Engineer: This site on restriction endonuclease subunit R from Imperialibacter mixes greasy side chains with amides, acids and exposed backbone. How does a minibinder cover the nonpolar parts without leaving polar groups buried and unpaired?

The target is: MSKETRPLVIEKDGQTLIYDLLRRKYLVWTPEEAVRQQMVNYLMAELHYPKGLMSIEAGLHYNKRQKRTDLVVYNNTGKPHILVECKAPDVKLSRETIFQVATYNKELDANILVITNGNEMICLQVERERNNLVSLSDIPPYK

The starting binder is: MNLKGSKAFQRHEYAFQAWLKMPTPEEAQEFRRLMFEDGSEEALRRGLEMIRKVSPELYEAYMKV

Modelled complex:
């Protein structure tokens, strides 16, 4: 907490770094990471989700041997509520993108899926009873 | 399918990009306070002036939403 006043982006040893608002450390700047931090800030500043309910997990999906960085918002019972998939700005969002995120969500079981490249956003409500995804115009604000 | 999201999302995109462009840590901290924390109309006006200073293009994009 004491370092909340640190600059969002710095240069160190010829390398551009971006501050991770959740993990409170500087990461190597990438276009995708900048989009992720944009979404963290959007969720907090505009939609009022508590910081303590959000997590960024860098890791491998067990059976796919891919490195995956997930932004997840949890509900007050500790279960996943929103899964946010961030892409670099030059990546077009498509039905294939939706399918891949929905497939991953069979393991995570979040209620809302968000896919964004920073200037476009697809927001989907999961309807498990109908095995369906319903488009939303934005992520619902925190209640 | 509306890929642009809400107006709030679009405005936030431009404000966040402006935040990345702030030239000093002190200006970045003040911008964060004004645009993302304060919530008053006066804070918004001050933050928009900071956007215009660092990027007239981002300011115009923000105002067109």

Analyst: It uses an N-terminal loop and two helices. All structures and outcomes here are computed, not measured, and come from a model judging predicted interfaces. Each mutant is compared with the current lead, initially this starting binder.

Engineer: What does L3A do in the binder's loop?

Analyst: The modelled interface deteriorates sharply. Leu3 lies against target Glu120 and Ile122 and shares a backbone hydrogen bond with target Met121. Alanine keeps the backbone groups, yet the mutant has no reliable placement, suggesting that the side chain helps seat the loop.

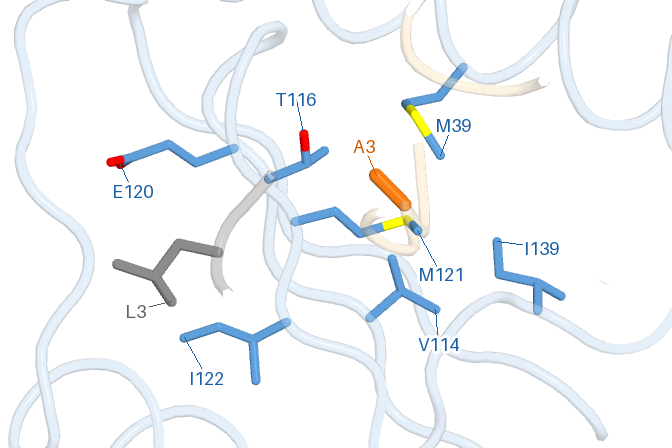
L3A overlaid on the earlier pose, with the old side chain gray, the new one orange and target residues, including Glu120, Met121 and Ile122, blue. The close-ups each come from a single predicted structure, whose polar contacts are dashed; a bond that most other predictions lack is treated as absent in the text.

Engineer: And a larger residue there, L3Y?

Analyst: It comes out far behind in the prediction. No convincing pose emerges, so its contacts are unknown. Tyrosine's broad ring may fit poorly where leucine meets target Glu120 and Ile122.

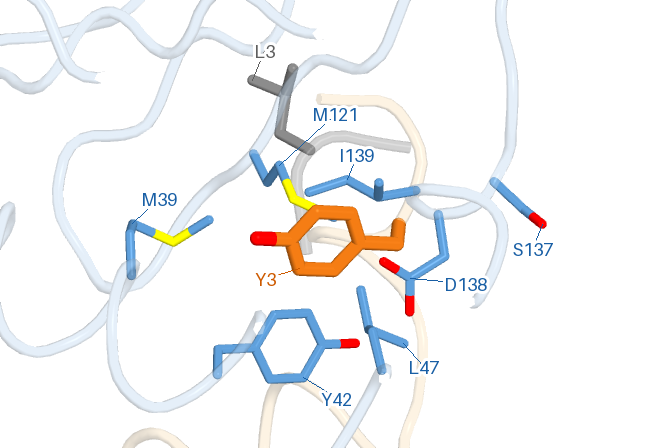
L3Y overlaid on the earlier pose, near target Met39, Tyr42 and Met121.

Engineer: What about F9D, in the first helix?

Analyst: The prediction worsens greatly. Binder Phe9 nestles among target Met39, Tyr42, Gly118 and Met121, a largely nonpolar patch. The aspartate mutant cannot be placed with confidence, plausibly because burying a charge there costs hydration and returns little packing.

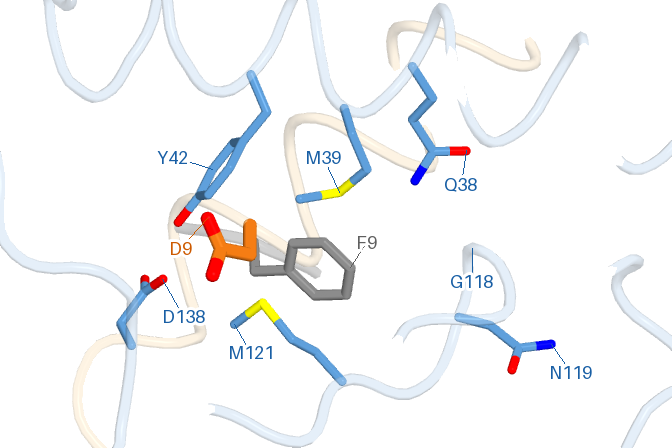
F9D overlaid on the earlier pose, among target Met39, Tyr42 and Met121.

Engineer: How does W19K fare, further along that helix?

Analyst: It falls far behind. Binder Trp19 rests on target Leu8, and with lysine the docking becomes uncertain. A flexible, charged chain probably cannot cover that leucine as a broad indole does.

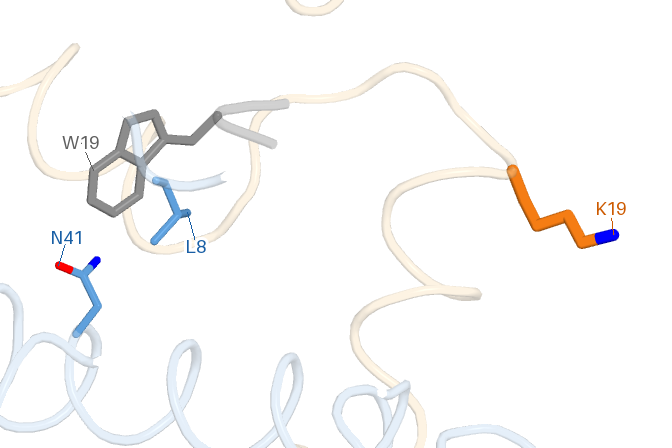
W19K overlaid on the earlier pose, beside target Leu8 and Asn41.

Engineer: And F36Q, in the second helix?

Analyst: The modelled interface deteriorates severely. Binder Phe36 covers target Asn41 and Ala45, while the glutamine mutant finds no dependable arrangement. Even beside a polar asparagine, a flat ring seems more useful than another amide.

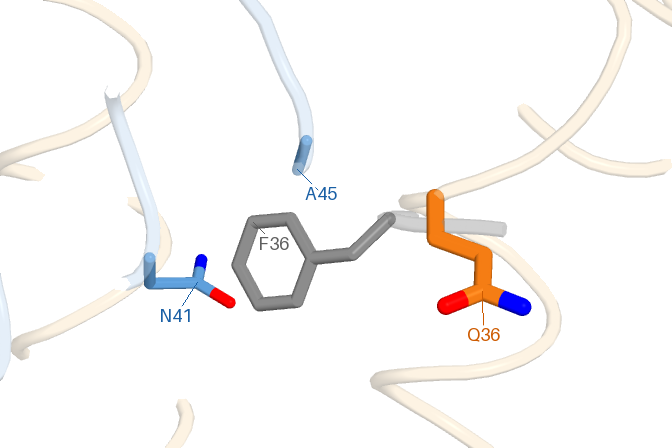
F36Q overlaid on the earlier pose, beside target Asn41 and Ala45.

Engineer: What happens with R32K, on the same helix?

Analyst: It comes out behind. Binder Arg32 only grazes target Glu4 and Leu21, yet lysine leaves the pose in doubt. Those faint contacts don't explain the loss, though positive charge alone is apparently insufficient.

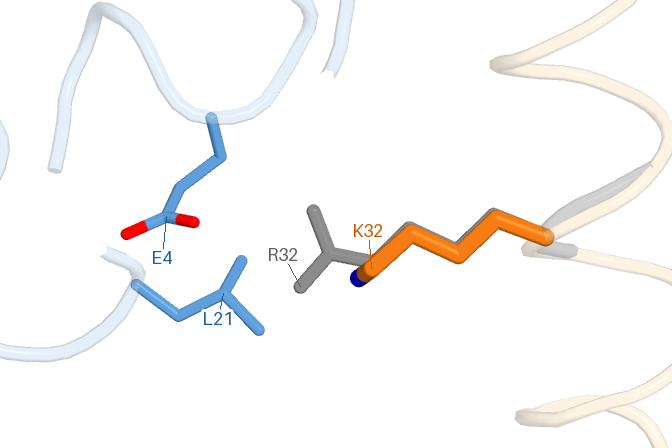
R32K overlaid on the earlier pose, near target Glu4 and Leu21.

Engineer: What does E13M do in the first helix?

Analyst: The modelled interface improves greatly, and this mutant becomes the current lead. Glutamate and methionine both lie against target Gly118 and Asn119. With the partners unchanged, the likely benefit is covering that loop with a neutral, pliable chain instead of stripping water from a carboxylate.

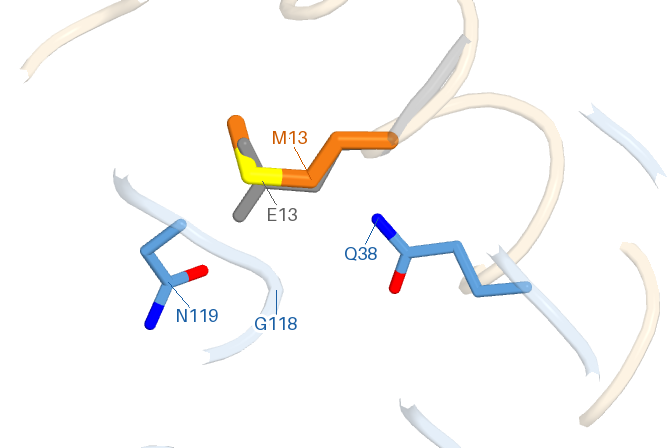
E13M beside target Gln38, Gly118 and Asn119.

Engineer: With Met13 in place, how about Q29V in the second helix?

Analyst: It comes out ahead and is carried forward. Glutamine meets target Thr5, whereas valine meets Thr5, Arg6 and Pro7. Binder Ala28 also gains contact with target Pro7, and binder Gln17 a hydrogen bond to target Asn119. The compact side chain may let the helix settle closer.

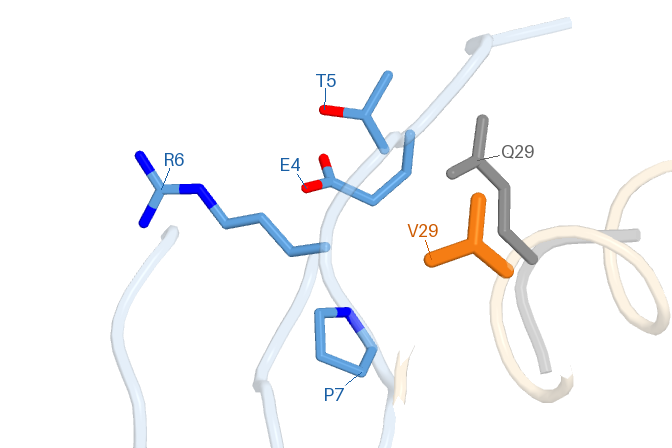
Q29V beside target Thr5, Arg6 and Pro7.

Engineer: And A8I, early in the first helix?

Analyst: The prediction is about level, so alanine stays. Binder Ala8 only brushes target Tyr42 and Glu46. Isoleucine engages both, but binder Ser6 loses a hydrogen bond to target Tyr42, and binder Val29 loses target Arg6. The gains and losses may cancel.

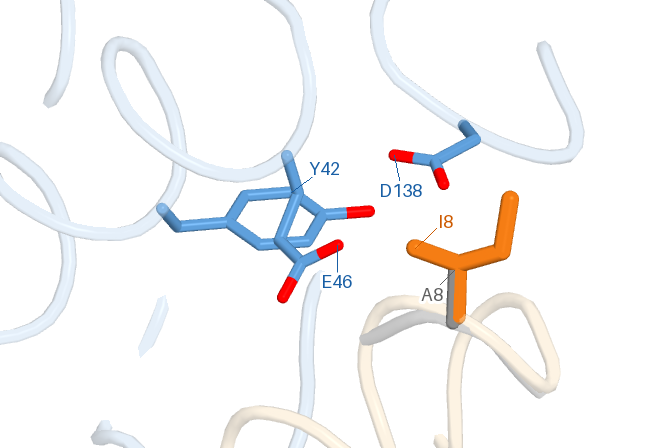
A8I near target Tyr42, Glu46 and Asp138.

Engineer: How does F9E compare with the current lead?

Analyst: It trails by a wide margin. Binder Phe9 now touches target Met39, Tyr42, Glu120 and Met121, and its backbone hydrogen bonds to Tyr42. Glutamate yields no trustworthy pose, suggesting that a longer acid suits this patch no better than aspartate.

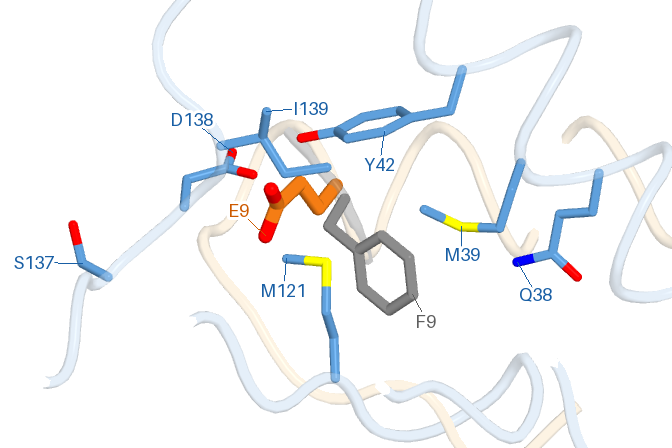
F9E overlaid on the earlier pose, among target Met39, Tyr42 and Met121.

Engineer: What about H12F, a helical turn along?

Analyst: The modelled interface deteriorates steeply. Binder His12 fits against target Gln38, Asn41 and Tyr42, hydrogen bonding to Asn41 and the backbone of Tyr42. Phenylalanine's ring can make neither bond, which may explain why this mutant's placement is unresolved.

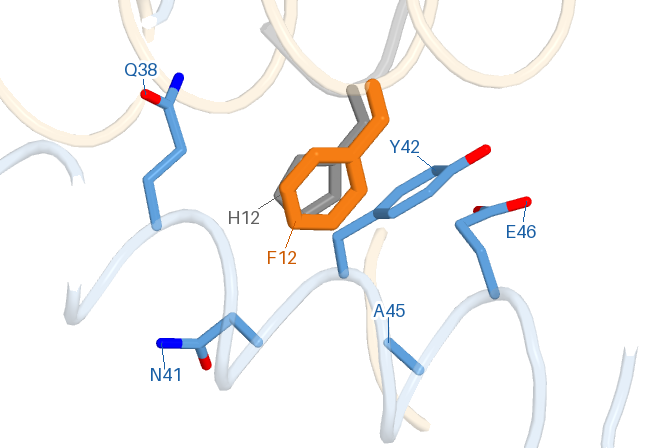
H12F near target Gln38, Asn41 and Tyr42.

Engineer: And A8V?

Analyst: The result is essentially unchanged, and the change is not kept. Like isoleucine, valine makes fuller contact with target Tyr42 and Glu46 than alanine does, while binder Ser6 loses its bond to that tyrosine. Extra contact again brings no net predicted benefit.

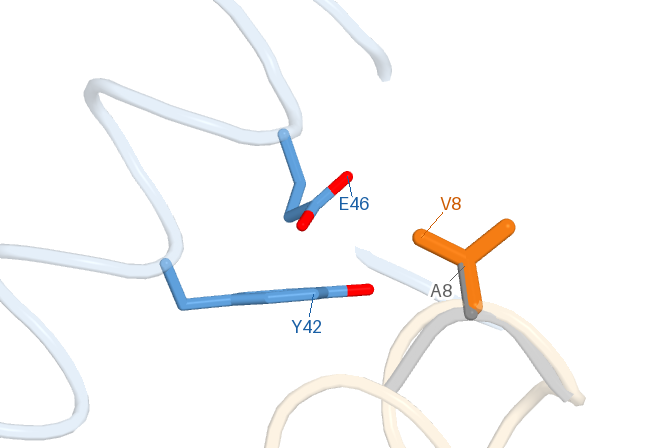
A8V beside target Tyr42 and Glu46.

Engineer: What does F9H do?

Analyst: It comes out far behind. Histidine keeps the backbone hydrogen bond to target Tyr42 and still touches Tyr42 and Met121, but loses Met39 and Glu120. Binder Ala28 and Val29 also lose target Pro7. A smaller, more polar ring apparently fills this patch poorly, perhaps shifting the whole binder.

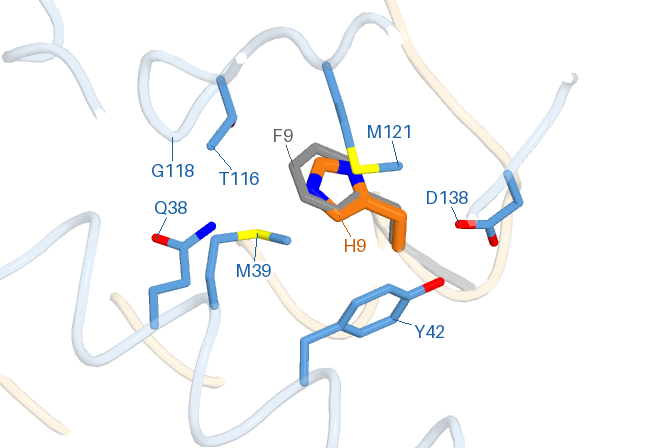
F9H among target Met39, Tyr42 and Met121.

Engineer: How does V29H fare?

Analyst: The modelled interface deteriorates. Histidine touches target Glu4 and Thr5 and hydrogen bonds to their backbone, but gives up valine's contacts with Arg6 and Pro7. Binder Ala28 loses target Pro7, and binder Gln17 its bond to target Asn119. The new bonds seem not to repay those losses.

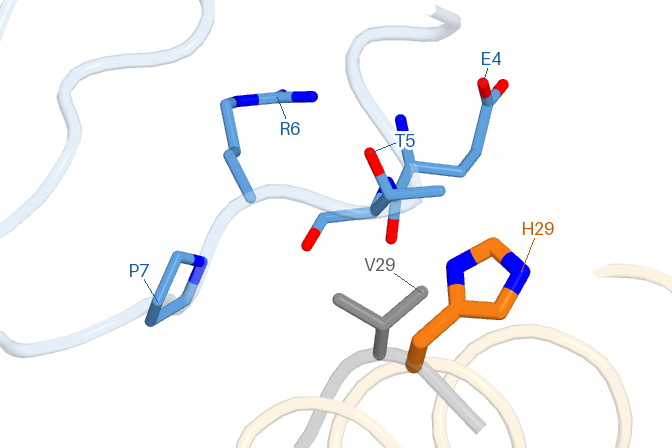
V29H beside target Glu4, Thr5, Arg6 and Pro7.

Engineer: And H12N?

Analyst: This mutant lands behind the current lead. Asparagine retains contact with target Tyr42 but loses Gln38, Asn41 and both of histidine's hydrogen bonds. Polarity probably helps here only with suitable reach and geometry.

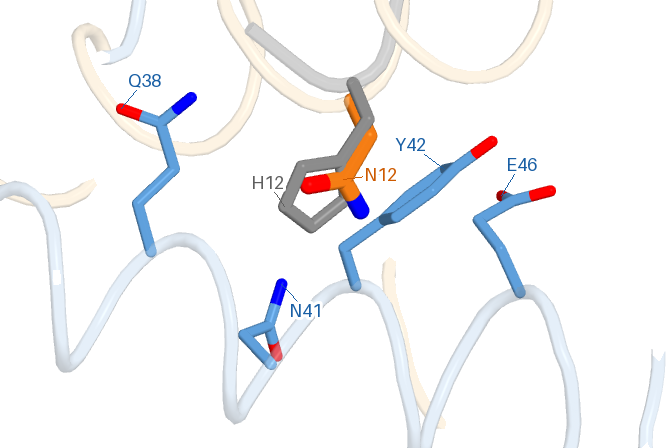
H12N near target Gln38, Asn41 and Tyr42.

Engineer: What happens with R32I?

Analyst: A large deterioration is predicted. In the current lead, Arg32 leans on target Glu4 and hydrogen bonds to its backbone. Isoleucine makes no lasting target contact, while binder Met1 loses target Ile122 and binder Ala28 loses target Pro7. Arginine's long reach and guanidinium group may tether the target's N-terminal loop.

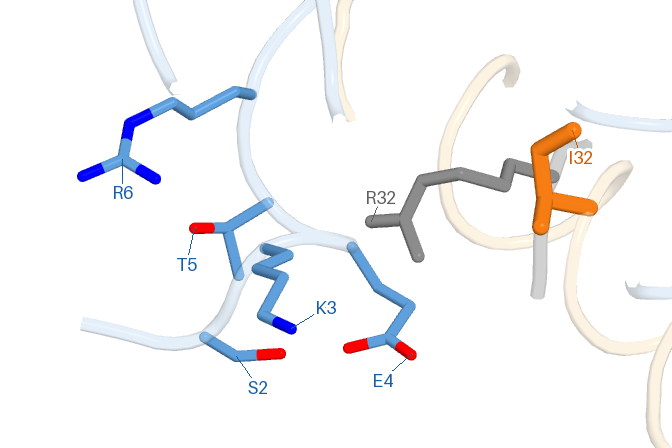
R32I near target Lys3, Glu4 and Thr5.

Engineer: What about V29Y?

Analyst: It drops far behind. Tyrosine meets target Glu4 and Thr5 but misses Arg6 and Pro7, which valine reaches. Binder Ala28 loses target Pro7 too, and binder Ser6 its bond to target Tyr42. As with histidine, a ring may hold the helix away from the proline.

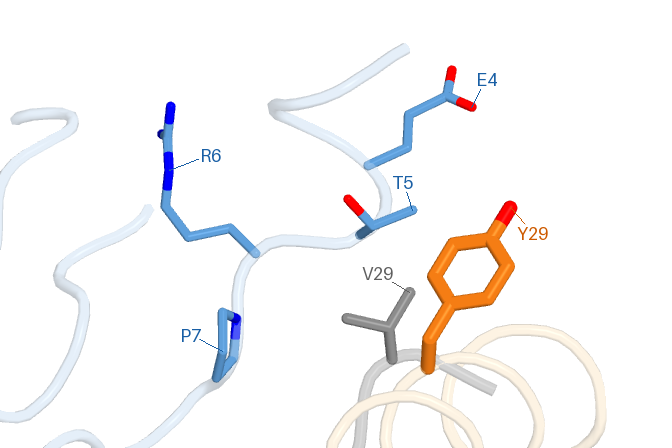
V29Y beside target Glu4, Thr5, Arg6 and Pro7.

Engineer: And the neighbouring change, A28S?

Analyst: The modelled interface improves, and serine joins the current lead. It preserves alanine's contact with target Pro7 and adds a hydrogen bond to the backbone of target Leu8. The small hydroxyl seems to satisfy a polar group without disturbing the fit.

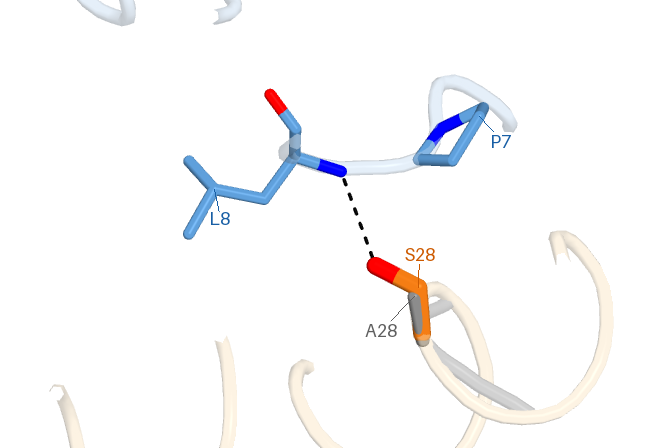
A28S beside target Pro7 and Leu8.

Engineer: Back in the loop, what does L3H do?

Analyst: It comes out roughly even, so leucine stays. Histidine keeps the backbone bond to target Met121 and the contact with Ile122, but loses Glu120. Given alanine and tyrosine, intermediate size may matter more here than strict hydrophobicity, although those mutants have an earlier background.

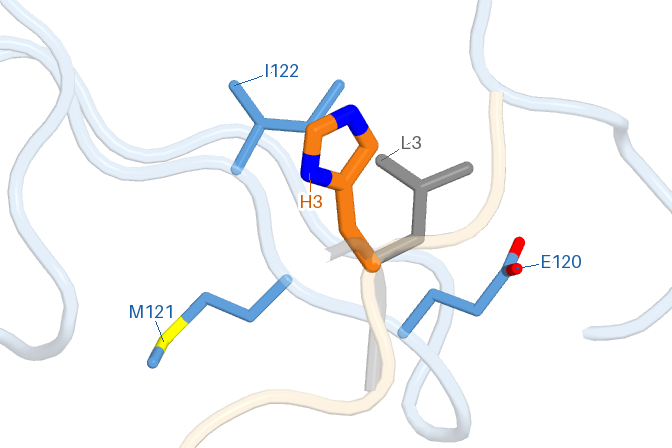
L3H beside target Glu120, Met121 and Ile122.

Engineer: Which design ranks highest overall?

Analyst: E13M+Q29V+A28S, which comes out far ahead of the start and has a confidently predicted interface. Its sequence is: MNLKGSKAFQRHMYAFQAWLKMPTPEESVEFRRLMFEDGSEEALRRGLEMIRKVSPELYEAYMKV

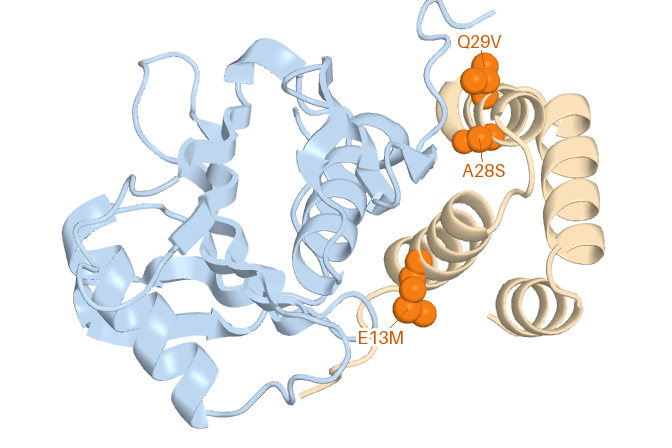
The final complex, with the target pale blue, the binder pale orange and the side chains of E13M+Q29V+A28S as orange spheres.

Engineer: What does this target want from a binder?

Analyst: The predictions favor aromatic cover at three places: binder Phe9 on target Met39, Tyr42 and Met121, binder Trp19 on target Leu8, and binder Phe36 on target Asn41 and Ala45. They also favor a medium-sized residue at binder position 3, neutral methionine at 13 and compact valine at 29. Binder Phe16 and Leu20 contact target Leu8 as well, but no mutant tests them.

The favored polar residues combine packing with hydrogen bonds to the target's backbone: binder His12 to target Tyr42, binder Ser28 to target Leu8, and binder Arg32 to target Glu4.

On the binder, the predictions argue against acids at 9 or 13, histidine at 9, rings at 29, alanine or tyrosine at 3, lysine at 19, glutamine at 36, and even similar-looking replacements for His12 or Arg32. Added bulk at 8 makes little difference. A new contact appears most useful when the existing ones survive alongside it.